User: The target is an HTH LytTR-type domain-containing protein from Paenibacillaceae.

Target sequence: MMNVGLEERGVYEDLNPYETYFFKIGAHGLVCFHGRNYSIKQRLSAEQTSKLISDPRFYRISTNCYVNLTQVSEIRDNVVWFRDERHGIKTISVPRRNLEQLKRLIPSQRGKVTAGVN

Starting nanobody, numbered sequentially along the chain: DVQLVESGGGLVQPGGSLRLSCAASGFTISSLIMSWFRQAPGKEREFIGAITGERGHKYYADSEKGRFTISRDNSKNTLYLQMNSLRPEDTAVYYCAAQYVDTYDDDDDEEYWGQGTLVTVSS

A model of the two together, with the target as the first chain:
Amino acid sequence: MMNVGLEERGVYEDLNPYETYFFKIGAHGLVCFHGRNYSIKQRLSAEQTSKLISDPRFYRISTNCYVNLTQVSEIRDNVVWFRDERHGIKTISVPRRNLEQLKRLIPSQRGKVTAGVN
Amino acid sequence: DVQLVESGGGLVQPGGSLRLSCAASGFTISSLIMSWFRQAPGKEREFIGAITGERGHKYYADSEKGRFTISRDNSKNTLYLQMNSLRPEDTAVYYCAAQYVDTYDDDDDEEYWGQGTLVTVSS
């Protein structure tokens, strides 16, 4: 079963990988992009993959997983939150050793870790 | 083996209140992200809000603030949506959804959806 969040007829035709929330690199160039309303696998060439992972908006949290720093809504505990007004939320857990650096890379998140926001 | 079943929909007059339930089976909702969505005729499905994790943090769409309250009862493995001051534009099919918190390990996302329950707000 292909999981395409854009199943509505006449809806979105293209994926902009630089606006995804996070992506996971699988075998043979297969990259799974997780965005506001989709989880889509696309096969990328080695050159395409290299350009993607080298972009400074992406922070590597594991061997195969990259988080888009420009899309983060909030970091709470060890979980990164991505929120969309219409499509809801997605999350991904982050290793504790990466957490402080990730928060420093997103200035708006530095003050929220101590406030206990509900 | 995972199942979400919404209930509590029906016909209600403008200004009325309704509480929807979403009974879960096959997993424990306190470890999941539980969300409510709705879809009005001819419109895209839209997010209402979510309750997450062991701590039960709540998030609401800005457009839904003030009239709707999400809650859960972990002992009954059930998610609730309390809707107050209902208006005709709240007429929609209401869905609950569940998802695991994704991990940095190589796991696929899995989303689970209920069948929906119809809420009609009309005089």

Expert: Every structure and binding effect here is a computed prediction, not a measurement.

User: Does D108→W make the nanobody bind better?

Expert: No, it is predicted to bind worse. In the binder's CDR3, D108 has no stable partner, while tryptophan rests against target K41. That added contact doesn't explain the decline.

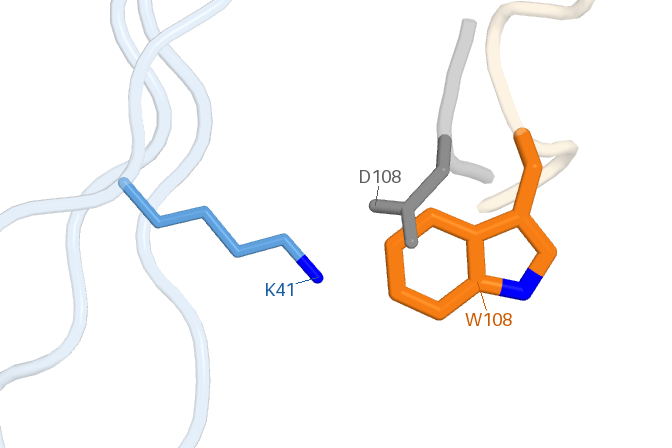
D108→W beside target K41, with the old side chain gray, the new one orange and the target blue. Throughout, dashed lines are the polar contacts of just the one model drawn; only those that persist from model to model count as bonds in the text.

User: What happens to binding with D102→A?

Expert: Predicted binding improves, making this the template for further changes. This CDR3 residue loses its salt bridge to target K24 but still touches F22 and I92, and its backbone hydrogen bonding extends from target S93 to T91. A small side chain may let the backbones pair more closely.

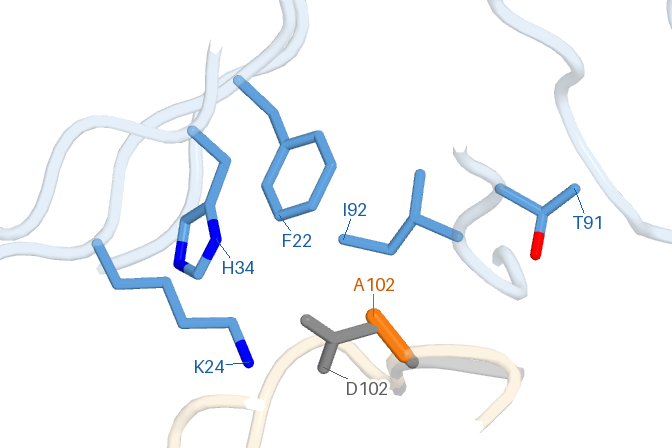
D102→A among target F22, K24, T91 and I92.

User: Where does A50→L + Y59→G land relative to the template?

Expert: Far below it, with no reliable binding pose predicted. Both original CDR2 residues touch target I89, and the tyrosine also meets R83. Crowding by leucine or loss of the ring could be responsible.

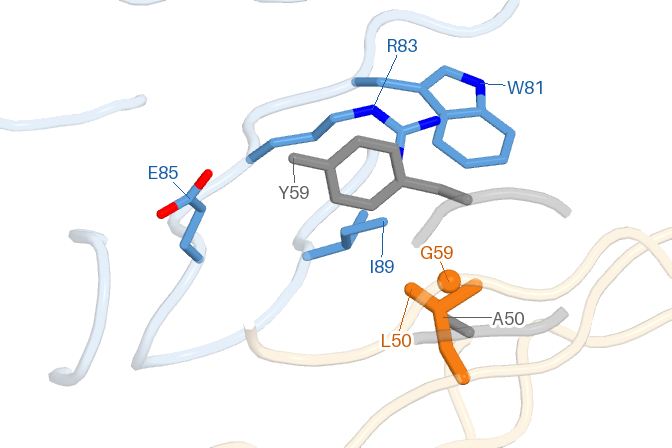
A50→L + Y59→G near target W81, R83 and I89.

User: Does I33→H + K58→Q help binding?

Expert: No, predicted binding is weaker. In CDR1, histidine keeps isoleucine's contact with target T91, hydrogen-bonds to it and reaches I89. Binder position 58 has no lasting contact either way. Elsewhere, binder A102 loses a hydrogen bond to target S93, but this round can't separate the two changes.

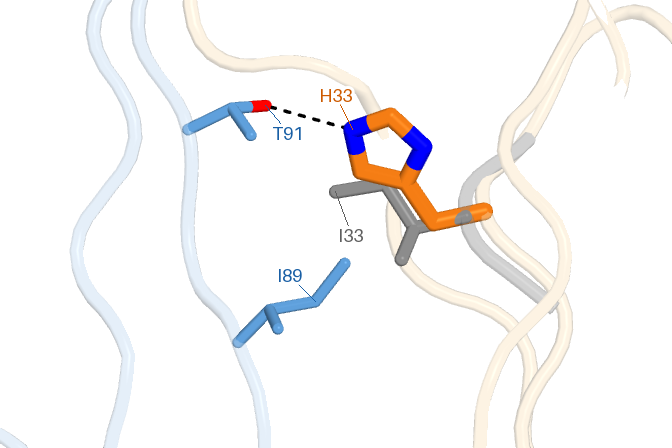
I33→H beside target I89 and T91.

User: What happens if we go with H57→F?

Expert: Predicted binding is roughly unchanged, so the template stays. The CDR2 histidine touches target R76 and W81 and hydrogen-bonds to D77. Phenylalanine keeps only the R76 contact, suggesting the others add little.

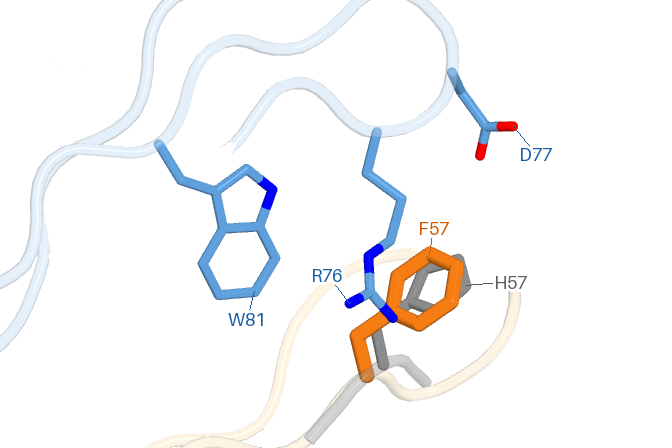
H57→F near target R76, D77 and W81.

User: Where does H57→R land?

Expert: On par with the template in the prediction, so histidine remains. Arginine also keeps only the contact with target R76, despite their shared positive charge. This position seems tolerant.

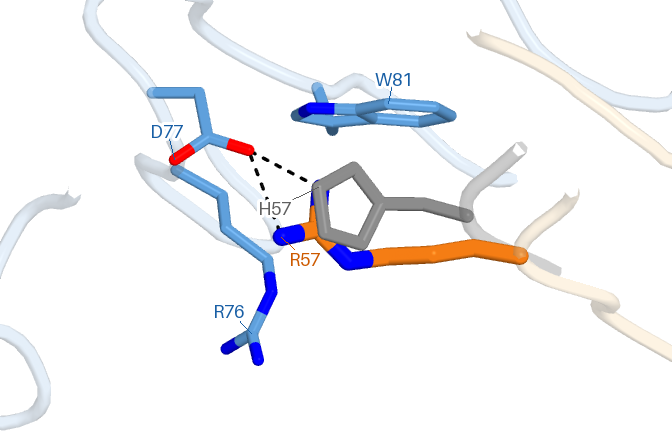
H57→R near target R76, D77 and W81.

User: Does K58→Q alone improve binding?

Expert: No, modelled binding stays about the same, and lysine is kept. Neither side chain at this CDR2 position steadily engages the target. That points to I33→H as the likely cause of the earlier pair's decline.

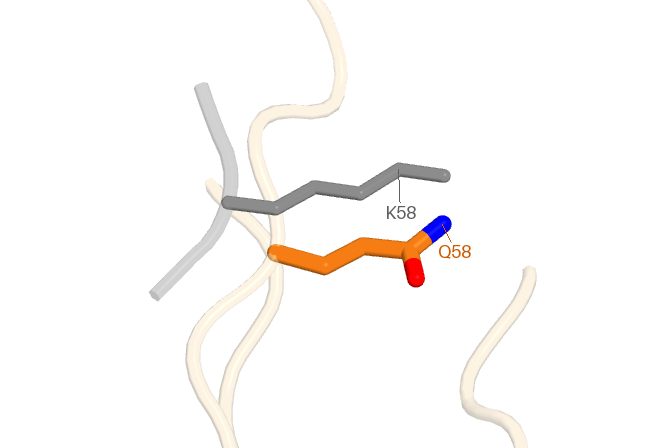
K58→Q, with no target residue close enough to draw.

User: What does T52→I do to binding?

Expert: It is expected to weaken it. The CDR2 threonine lies against target W81, and isoleucine reaches I89 as well. The extra bulk may crowd this patch, even though its hydrophobic character suits it.

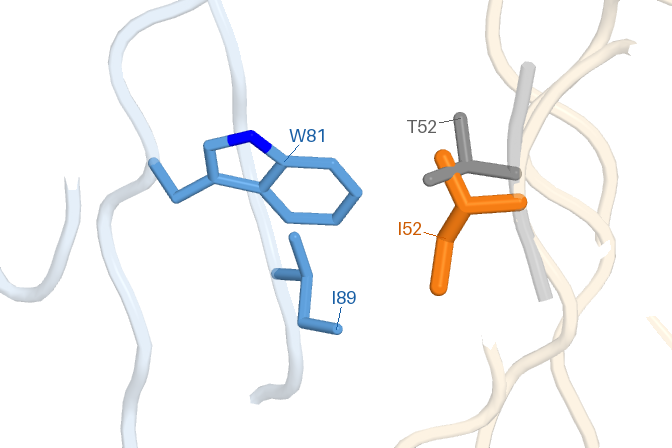
T52→I beside target W81 and I89.

User: How does Y59→R compare with the template?

Expert: It falls far below, and the prediction finds no dependable pose. Tyrosine lies against target R83 and I89, where arginine would bring a like charge and no aromatic face. Both rounds removing binder Y59 fare badly, suggesting its ring is an anchor.

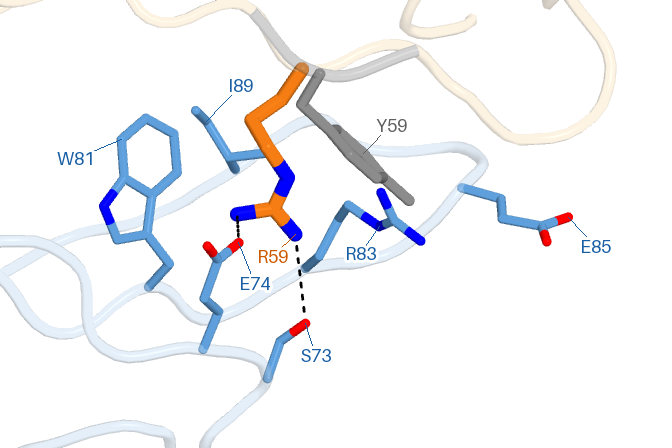
Y59→R among target E74, W81, R83 and I89.

User: Does T52→G make it bind better?

Expert: Yes, predicted binding goes up, and this becomes the template. Glycine only grazes target W81, where threonine sat snugly, but binder I33 now meets that ring. Binder Y59 and V101 also gain contacts with target E74 and T91, respectively. Removing the side chain probably lets these residues settle closer.

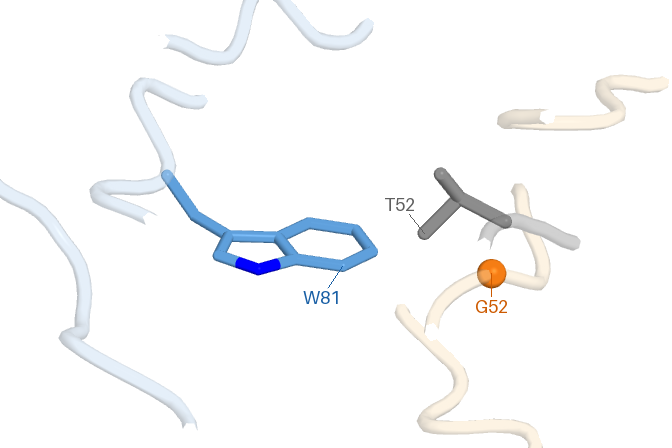
T52→G beside target W81.

User: What happens with V101→D?

Expert: Predicted binding gets much weaker. The CDR3 valine nestles among target V79, T91, I92 and S93. Aspartate keeps the V79 contact and hydrogen-bonds to T91, which probably can't repay the lost packing and the cost of burying a charge.

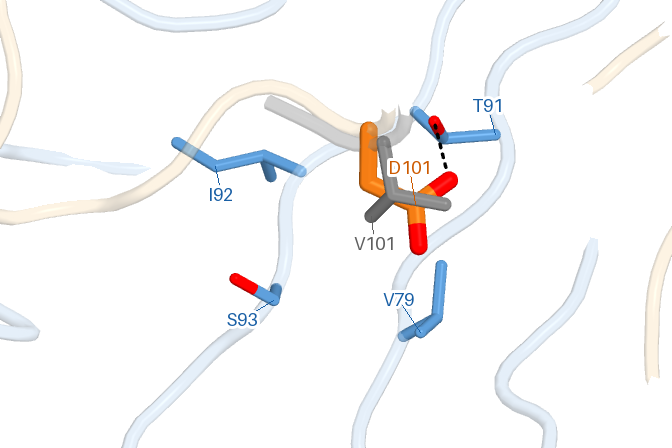
V101→D among target V79, T91, I92 and S93.

User: Where does A102→F land?

Expert: Below the template in predicted binding. Phenylalanine retains alanine's backbone pairing with target T91 and S93 and its I92 contact, and adds F22 and H34. However, another hydrogen bond to S93 disappears, perhaps because the ring is too bulky.

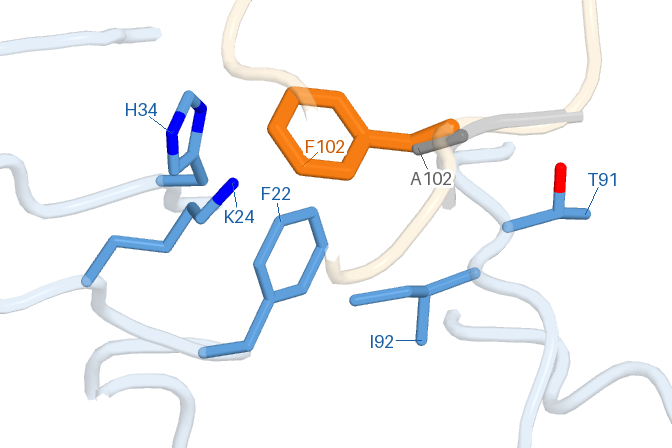
A102→F among target F22, H34, T91 and I92.

User: Does A102→I improve binding?

Expert: No, it is modelled to bind worse. Isoleucine reaches target F22 but loses the backbone pairing with T91, and binder V101 comes away from target T91, I92 and S93. With alanine ahead of aspartate, phenylalanine and isoleucine, small size appears to matter here.

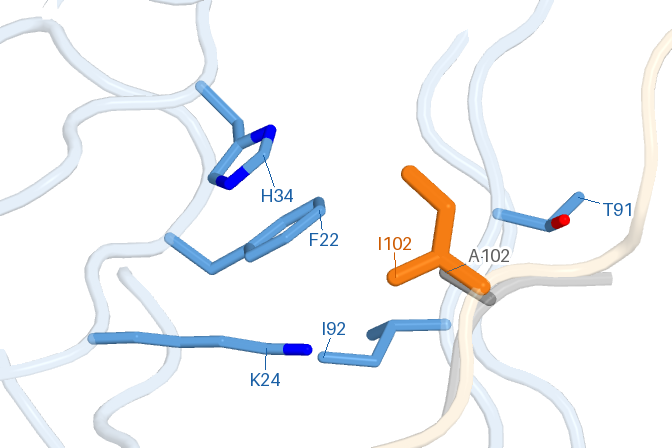
A102→I among target F22, H34, T91 and I92.

User: What happens if we go with Q99→Y?

Expert: Computed binding drops sharply. The CDR3 glutamine hydrogen-bonds to the backbone of target I89, whereas tyrosine leans on K90. The nanobody shifts, separating its Y59 from target E74 and its V101 from target V79. The rigid ring may not fit the original arrangement.

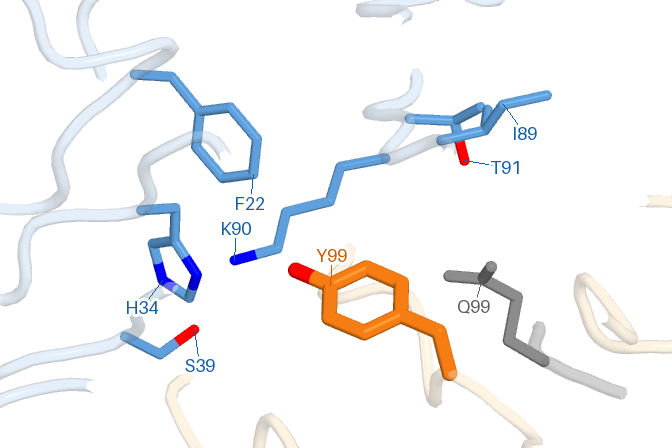
Q99→Y near target I89, K90 and T91.

User: Where does Q99→R + Y104→I land?

Expert: Above the template in predicted binding, so both CDR3 changes are kept. Arginine trades the hydrogen bond to target I89 for contact with K90, despite the like charge. Isoleucine covers target I61, S62, C65 and P95, as tyrosine does. Binder D109 gains packing against target S39, while binder F47 loses its backbone bond to target R86. These contacts don't clearly explain the gain, and neither change can be credited alone.

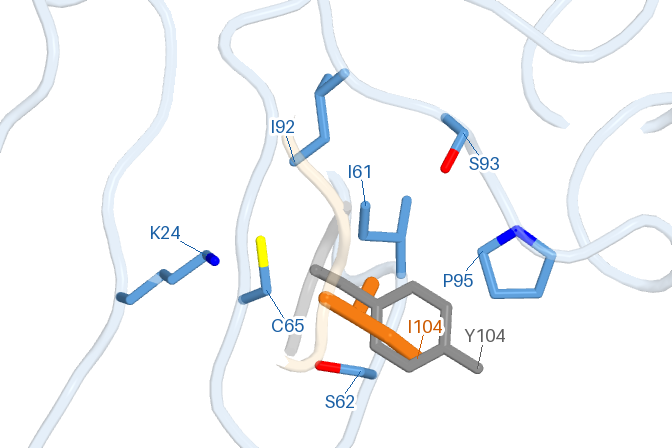
Y104→I among target I61, S62, C65 and P95.

User: Which design is best overall?

Expert: The one carrying T52→G + Q99→R + D102→A + Y104→I. It is predicted to bind far better than the start, with a confidently modelled interface.

Its sequence: DVQLVESGGGLVQPGGSLRLSCAASGFTISSLIMSWFRQAPGKEREFIGAIGGERGHKYYADSEKGRFTISRDNSKNTLYLQMNSLRPEDTAVYYCAARYVATIDDDDDEEYWGQGTLVTVSS

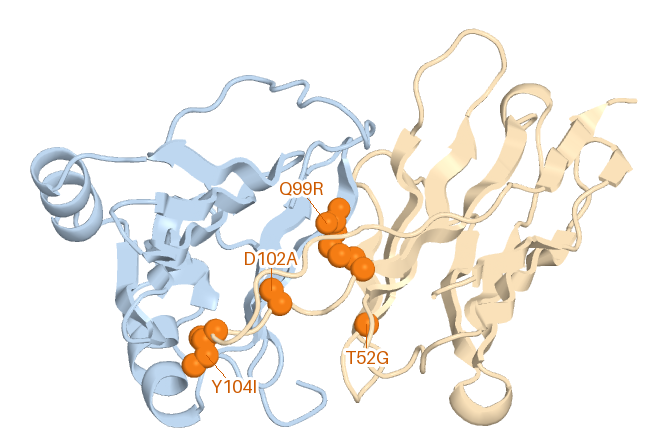
The final complex, with the target pale blue, the binder pale orange and the changed side chains as orange spheres.

User: What does this target want from a binder?

Expert: The predictions favor a CDR3 that lies close along target T91 to S93, with hydrophobic valine at binder position 101 and small alanine at 102 for backbone pairing. Arginine at 99 and isoleucine at 104 are supported only as a pair.

Around target W81 and I89, they favor the binder's aromatic Y59, nonpolar I33 and glycine at 52. Binder positions 57 and 58 tolerate the substitutions tried. Salt bridges from binder E44 to target R86 and binder D109 to target K90 also appear, though their worth is untested.

The predictions argue against replacing binder Y59, placing a charge at 101, adding bulk at 52 or 102, or using tyrosine at 99 or tryptophan at 108. On this surface, a close fit appears to matter more than the extra contacts of a larger side chain.